Biochemist: The target is a bacterial alpha-D-phosphohexomutase C-terminal domain-containing protein, with this sequence: MIQEVYDVVGSFAMGRIDLHITEEIKQTVLANCKAGKYASFGNYTIEKVEDLDGFKFHLGNGEWVMIRASGTEPVLRVYSESSTQEKAEAILQACKHTILA

The starting design is a 93-residue minibinder: QSRRERFKRKFFRLFRRYAREAEENDLEEARSFLSEEAFRLAARNVSDRDEAFRVIFELDDLFEERGPEPTREEVEELAEKYFELFWEVIERN

Folding the sequences together gives this model.
């Protein structure tokens, strides 16, 4: 499993991880996202969800986590944005632990 | 033009490194490296962070179109196509 957090110029950081899972788990997670089943990821309360390009979960304070499905692989791509690398990573992990629980 | 040429050279170096790593190493690791470096290059050259994320989403989408194991020729075609999309983002900023 490859997990990356990127430093960027300015006031934000990005996290990105590919979750390699079974197709059954992938479809379950996508169905849960579509049904609005997640109220939080760990200590991060989900305030708004946008579903135009995958599922983007807004966590407040300019923070978010996004799940995009691969169309061809049993992979969910998870991206996060926060003010620091450490926070972007924490958001990724909170999301991962919740959706794979 | 000179800025475009410098950027294109950096950009194609990333794809050539990806092609070498994909042949000799874990393809997933090589693709992850390419995504990270492309994002960093975009982030240093755009003022809008949504544009930097769009660069990554476009790259992921282009690889979806070509399948999991593109040939060397396909990597070069991807590099050219993706550079044009990338440069469009850079030029706007």
């Amino acid at each position: 499993m490859i997990q990356e957090v990127y430093d960027v110029v300015g006031s934000f950081a990005m996290g990105r991880i590919d979750l390699h899972i079974t197709e059954e788990i992938k479809q379950t997670v996508l169905a849960n996202c579509k049904a609005g089943k997640y109220a939080s990821f760990g200590n991060y309360t989900i305030e708004k969800v946008e579903d135009l390009d995958g599922f983007k979960f807004h966590l407040g304070n300019g923070e978010w986590v996004m799940i995009r499905a691969s169309g061809t692989e049993p992979v969910l791509r998870v991206y996060s944005e926060s003010s620091t690398q450490e926070k972007a990573e924490a958001i990724l992990q909170a999301c991962k632990h919740t959706i794979l629980a | 033009q000179s800025r475009r040429e410098r950027f294109k050279r950096k950009f194609f170096r990333l794809f050539r490194r990806y092609a070498r790593e994909a042949e000799e190493n874990d393809l997933e690791e090589a693709r992850s490296f390419l995504s990270e470096e492309a994002f960093r290059l975009a982030a240093r050259n755009v003022s809008d962070r949504d544009e930097a994320f769009r660069v990554i989403f476009e790259l992921d989408d282009l690889f979806e179109e070509r399948g999991p194991e593109p040939t060397r020729e396909e990597v070069e075609e991807l590099a050219e196509k993706y550079f044009e999309l990338f440069w469009e983002v850079i030029e706007r900023n």

Where do they meet?

Structural biologist: Binder helices 2 and 3 lie across the target's strands and neighbouring loops. Binder F39, F53, I56 and F57 cover a largely hydrophobic patch that includes target F12, M14, W64, M66 and Y79. Beside it, binder D60, D61 and E64 form salt bridges with target R16, R68 and R77, respectively. Every structure and effect on binding here is computed, not measured.

Biochemist: With the starting design as our reference, what does S32→R + F53→R do?

Structural biologist: It is predicted to weaken binding. Binder S32 has no stable contact, whereas F53 rests against target F12, M14, W64 and E81. A charge may be unwelcome in that greasy patch, but the mutant cannot be placed reliably, and either arginine could be responsible.

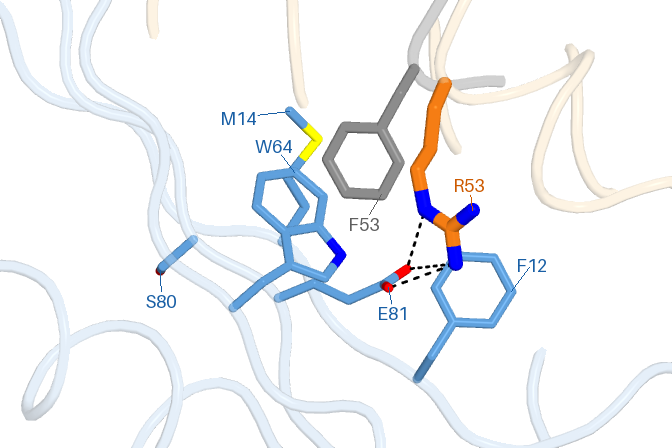
F53→R, with the old side chain in gray, the new one in orange, and target F12, M14, W64, S80 and E81 in blue. Here and below, any dashes link polar atoms that lie close in one sampled model; a bond that most other predictions lack is treated as absent in the text.

Biochemist: What about E28→D + I56→L?

Structural biologist: That pair outperforms the reference in silico and replaces it. The shorter acid at binder 28 keeps its hydrogen bond to target H20 and remains near the like-charged D18. Leucine at binder 56 retains target M14 and adds Y79, while binder S35 now meets target R16. Broader packing may explain the gain, though neither mutation is tested alone.

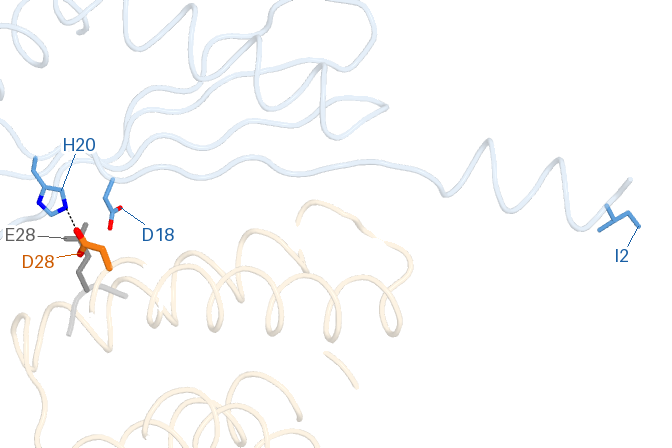
E28→D beside target I2, D18 and H20.

Biochemist: And E64→D, on helix 3?

Structural biologist: Predicted binding is stronger, so it is carried forward. The glutamate hydrogen-bonds to target S70, G71 and T72. Aspartate keeps the S70 bond and the R77 salt bridge, and has a backbone hydrogen bond with T72. Perhaps a shorter acid suits this loop, but the contacts alone do not explain the improvement.

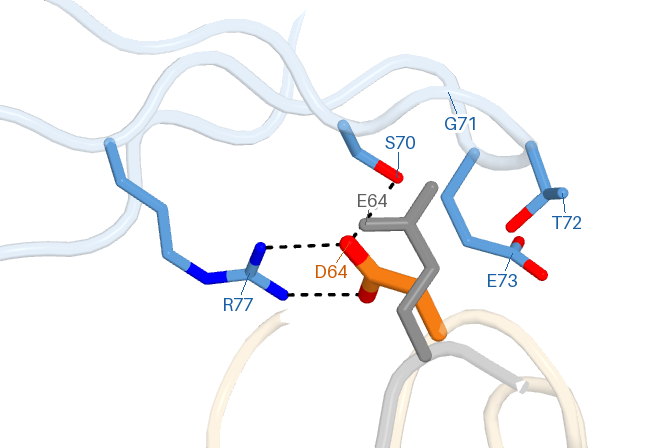
E64→D with target S70, G71, T72 and R77.

Biochemist: How does R40→Y + F53→W fare?

Structural biologist: It is predicted to boost binding greatly, and both mutations join the reference. Binder position 40 leaves target Y6 to lie against F12 and M14, hydrogen-bonding to the M14 backbone. At binder 53, tryptophan keeps target M14 and W64, reaches Y79 and S80, and hydrogen-bonds to E81. Both new rings combine a broad surface with a polar group, which plausibly suits a hydrophobic patch with polar edges.

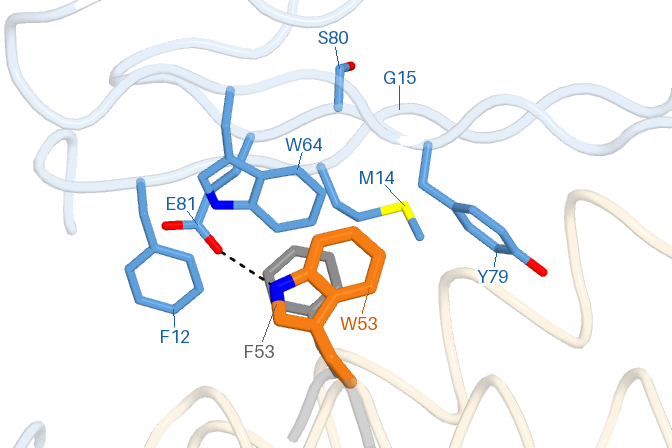
F53→W among target M14, W64, Y79, S80 and E81.

Biochemist: What comes of E21→L + S32→N + S35→A?

Structural biologist: The set is predicted to be helpful and becomes the reference. Binder S32 only grazes target R16, whereas asparagine hydrogen-bonds to both its backbone and side chain. Alanine at binder 35 gives up a hydrogen bond to that arginine but still rests against it, and binder 21 has no lasting contact either way. The asparagine's bonds are an attractive explanation, but its share is not isolated.

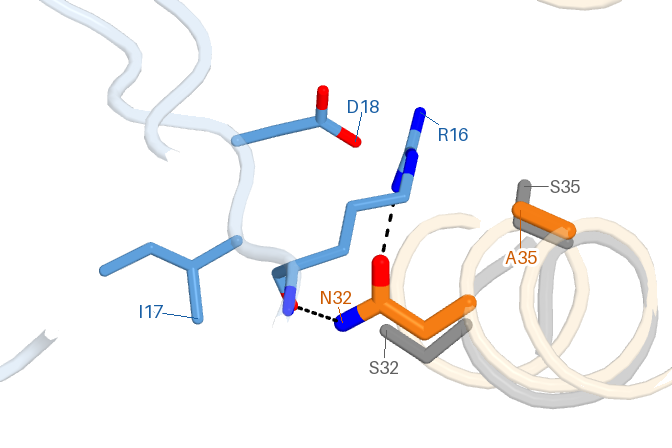
S32→N + S35→A near target R16, I17 and D18.

Biochemist: What happens with D60→N + D61→E?

Structural biologist: Predicted binding is far weaker, so the reference stands. Asparagine at binder 60 still touches target R77 and hydrogen-bonds to Y79, but being neutral, it loses the R16 salt bridge. Binder 61 keeps its bridge to target R68, while binder W53 loses target S80. The missing charge seems the likeliest cause.

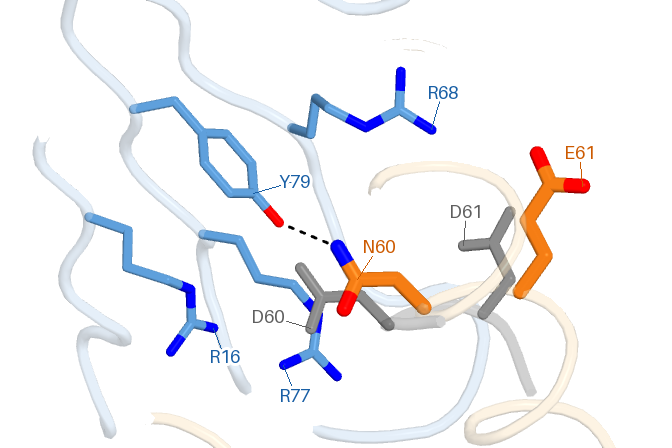
D60→N + D61→E with target R16, R68, R77 and Y79.

Biochemist: And Y40→E + G67→A?

Structural biologist: This underperforms in silico and is dropped. Binder Y40 covers target F12, A13 and M14; glutamate touches only V8 and lacks the backbone hydrogen bond. Binder A43 also loses target F12, and binder 67 loses a faint contact with target E73. Uncovering the hydrophobic patch probably matters most.

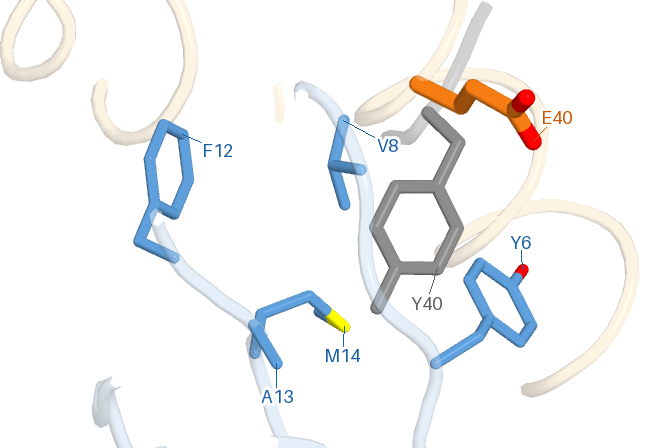
Y40→E with target V8, F12, A13 and M14.

Biochemist: How about F39→K + D60→N?

Structural biologist: It is predicted to be very harmful and is discarded. In the reference, binder F39 lies on target F12 and M14, and binder D60 pairs with target R16. No trustworthy arrangement emerges for the mutant, so I can only infer that it disrupts hydrophobic packing and charge pairing together.

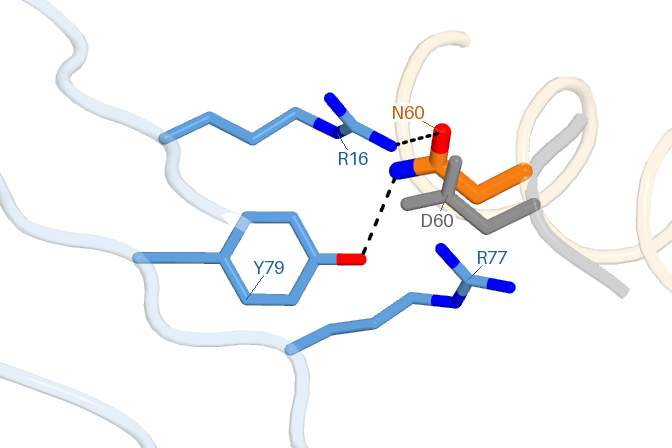
D60→N near target R16, R77 and Y79.

Biochemist: What does the round with R49→N + F57→I + D60→E show?

Structural biologist: Much weaker predicted binding, so none is kept. Binder 49 loses its salt bridge to target E81, binder 57 loses target M66, and binder Y40 slips off target F12. Glutamate at binder 60 bridges both target R16 and R77, yet the losses apparently outweigh that. Its own effect remains unknown.

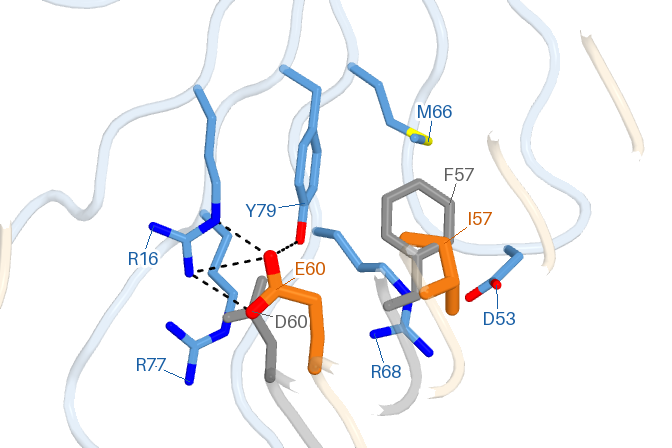
D60→E + F57→I with target R16, M66, R68, R77 and Y79.

Biochemist: And E37→N, on helix 2?

Structural biologist: It is predicted to be harmless but no real help, so the reference is unchanged. The glutamate has no regular partner, while asparagine touches target V5 and Y6 and hydrogen-bonds to the V5 backbone. Binder R44 also gains a salt bridge with target D7. Extra peripheral contacts evidently need not improve a design.

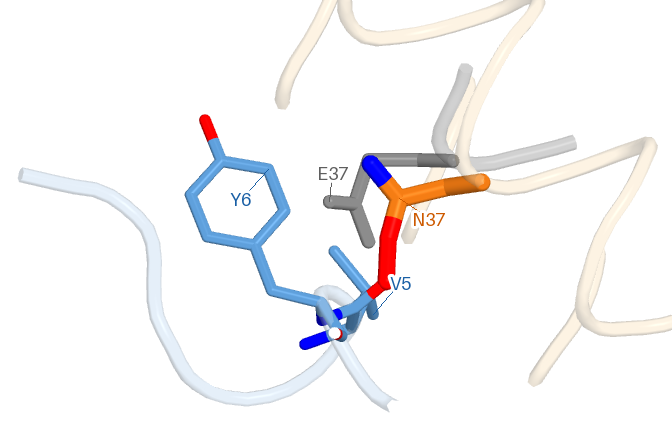
E37→N beside target V5 and Y6.

Biochemist: What of F39→L + D61→E + D64→Q?

Structural biologist: The trio is predicted to diminish binding sharply and is left behind. Binder 39 and 61 keep their partners. Glutamine at binder 64 trades the salt bridge with target R77 for a hydrogen bond and loses T72, while binder A35 parts from target R16. Losing an acid may again be costly, although the other mutations could contribute.

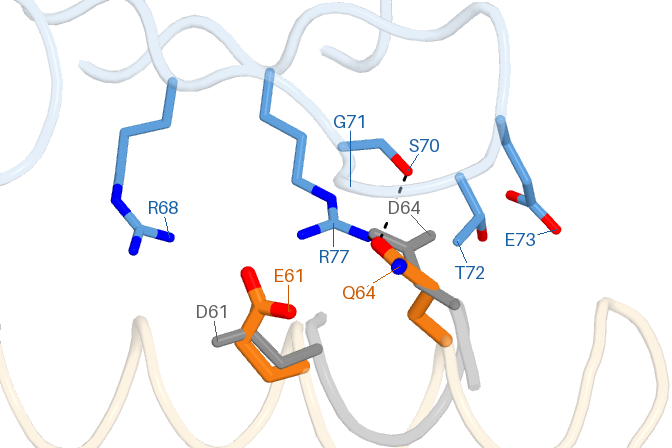
D64→Q + D61→E with target R68, S70, T72 and R77.

Biochemist: How does D28→F + Y40→M + D64→L compare?

Structural biologist: It underperforms badly in silico, and the reference holds. Binder 28 loses its hydrogen bond to target H20. Binder 40 abandons target F12, A13 and M14 for Y6. Leucine at binder 64 touches target S70, E73 and R77 without the aspartate's polar bonds. Each mutation removes hydrogen bonding, so the damage may be shared.

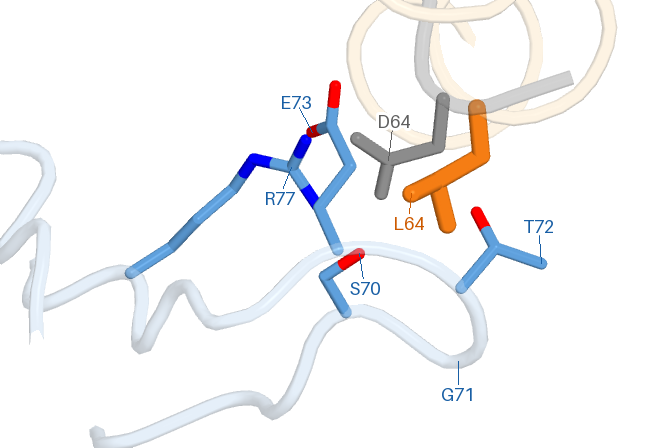
D64→L near target S70, T72, E73 and R77.

Biochemist: And R13→E + E36→K?

Structural biologist: Predicted binding is about the same, and neither is adopted. Binder 13, on helix 1, has no consistent contact, and binder 36 leans on target M14 with either charge. That contact probably uses the carbon chain both side chains offer.

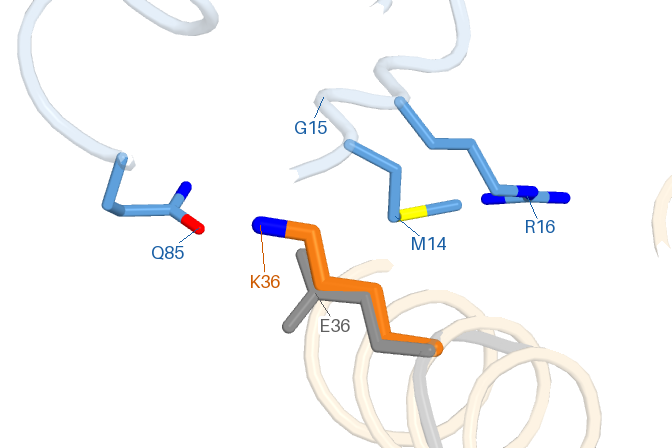
E36→K with target M14, G15, R16 and Q85.

Biochemist: What about K8→R + L85→I?

Structural biologist: It roughly ties with the reference in silico, so nothing changes. These conservative swaps on binder helices 1 and 4 make no sustained contact with the target before or after.

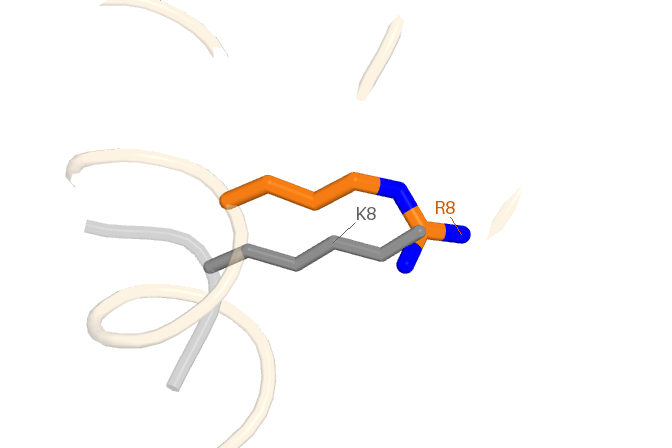
K8→R, with no target residue close enough to draw.

Biochemist: What does F33→Y do?

Structural biologist: It is predicted to be neutral and is not retained. Although binder 33 belongs to helix 2, neither ring engages the target, so the added hydroxyl finds no partner there.

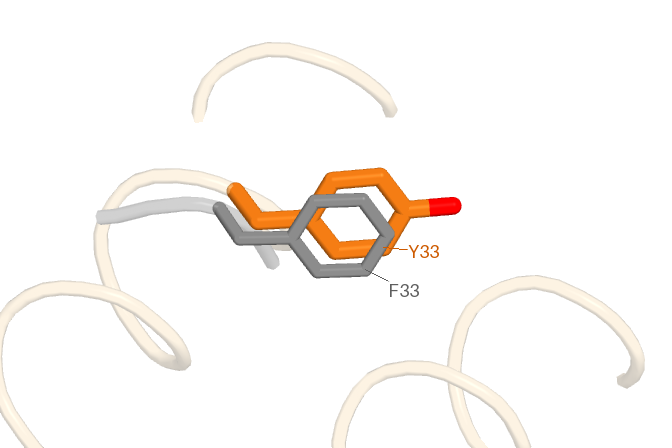
F33→Y, with no target residue within drawing distance.

Biochemist: And N32→H + L56→Y + F57→Y?

Structural biologist: Together they are predicted to weaken binding severely and are rejected. Histidine at binder 32 loses the bond to the backbone of target R16. The tyrosines gain contacts: binder 56 with target M14 and R16, and binder 57 with target D53. However, binder D28 loses target H20, binder A35 loses target R16, and binder D64 nears the like-charged target E73. The added bulk may shift how the helices sit.

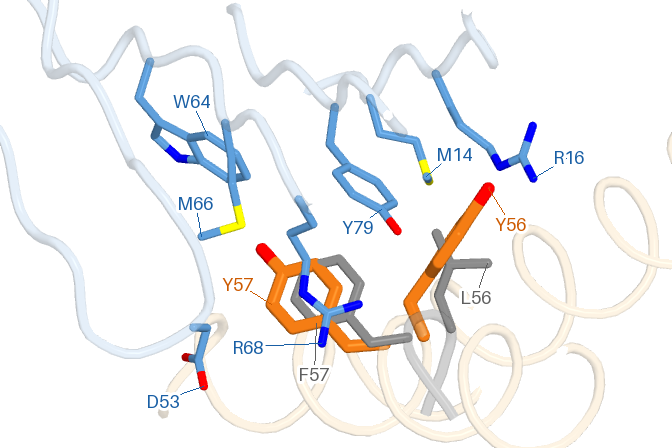
F57→Y + L56→Y among target M14, R16, D53, M66, R68 and Y79.

Biochemist: How does N32→H + Y40→F + D64→Y turn out?

Structural biologist: Predicted binding is much weaker, and we keep the reference. Histidine at binder 32 merely brushes target R16. Phenylalanine at binder 40, lacking the hydroxyl, still touches target M14 but loses its backbone hydrogen bond, along with F12 and A13. Tyrosine at binder 64 hydrogen-bonds to target D18 but forfeits the R77 salt bridge. Binder D61 picks up that arginine, seemingly without making up for the losses.

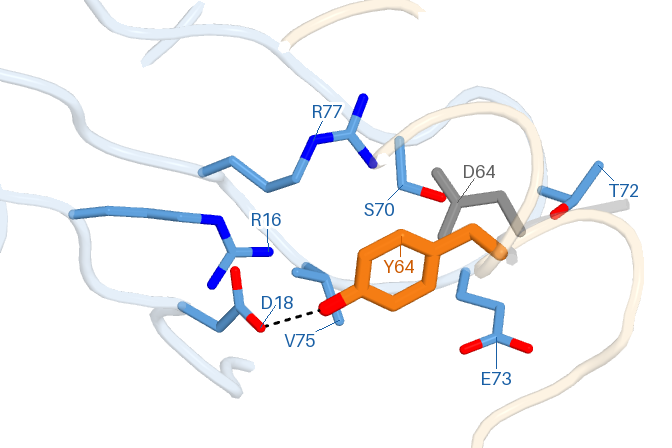
D64→Y with target D18, E73, V75 and R77.

Biochemist: What about E36→K + V55→A + F86→M?

Structural biologist: This combination is predicted to be harmful and is set aside. Binder 36 still meets target M14, while binder 55 and 86 remain off the interface, so the contacts offer no clear explanation. Since E36→K is tolerated in an earlier round, the other two may disturb the binder's own packing.

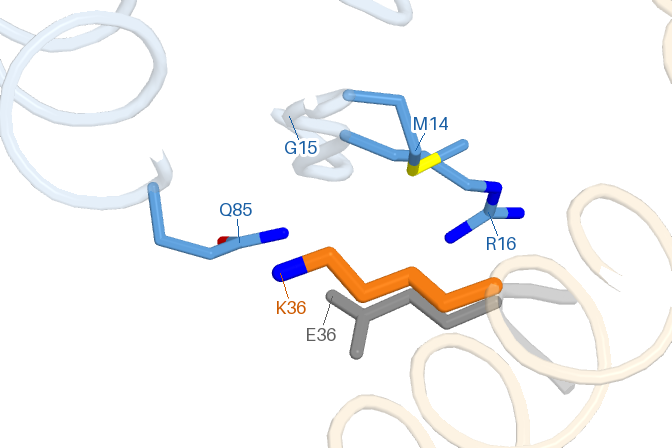
E36→K beside target M14, G15, R16 and Q85.

Biochemist: And N45→H?

Structural biologist: Predicted binding is essentially unchanged, and the reference stays. Neither asparagine nor histidine at this helix 2 position holds a contact with the target.

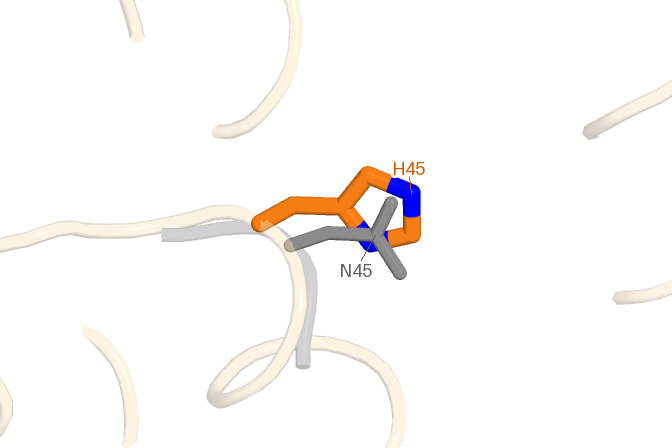
N45→H, with no target residue near enough to show.

Biochemist: Which design is best overall?

Structural biologist: The one carrying E21→L + E28→D + S32→N + S35→A + R40→Y + F53→W + I56→L + E64→D. It far outperforms the starting design in silico, and its interface is predicted with confidence.

Its sequence is: QSRRERFKRKFFRLFRRYARLAEENDLDEARNFLAEEAFYLAARNVSDRDEAWRVLFELDDLFDERGPEPTREEVEELAEKYFELFWEVIERN

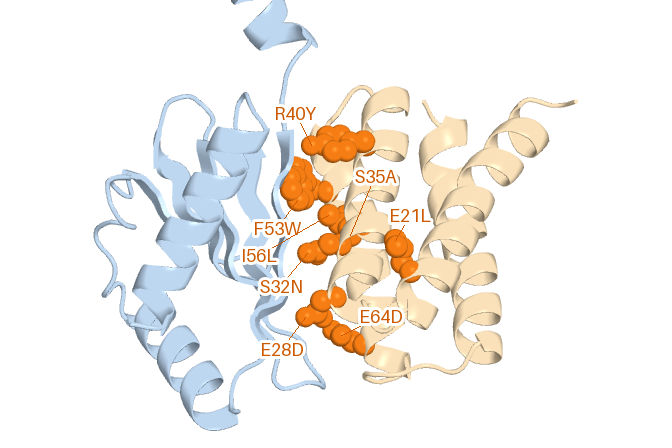
The whole final complex, with the target in pale blue, the binder in pale orange, and side chains that differ from the start as orange spheres.

Biochemist: So what does this target want from a binder?

Structural biologist: The predictions favor aromatic cover for the hydrophobic patch: binder F39 and Y40 over target F12 and M14, binder W53 against target M14, W64 and Y79, and binder L56 and F57 around target Y79. Binder Y40 and W53, which arrive together, also supply hydrogen bonds.

They also favor complementary charges, with binder aspartates 60, 61 and 64 facing target R16, R68 and R77, and binder R49 facing target E81. The clearest single preference is aspartate over glutamate at binder 64. Compact polar residues complete the interface, with binder N32 bonding to target R16 and binder D28 to target H20.

Designs are predicted to suffer when they put charges at binder 39, 40 or 53, remove the acids at 60 or 64, or bring bulkier rings to 32, 56 and 57. Those warnings come from combined mutations, so they are firmer as patterns than as verdicts on single residues.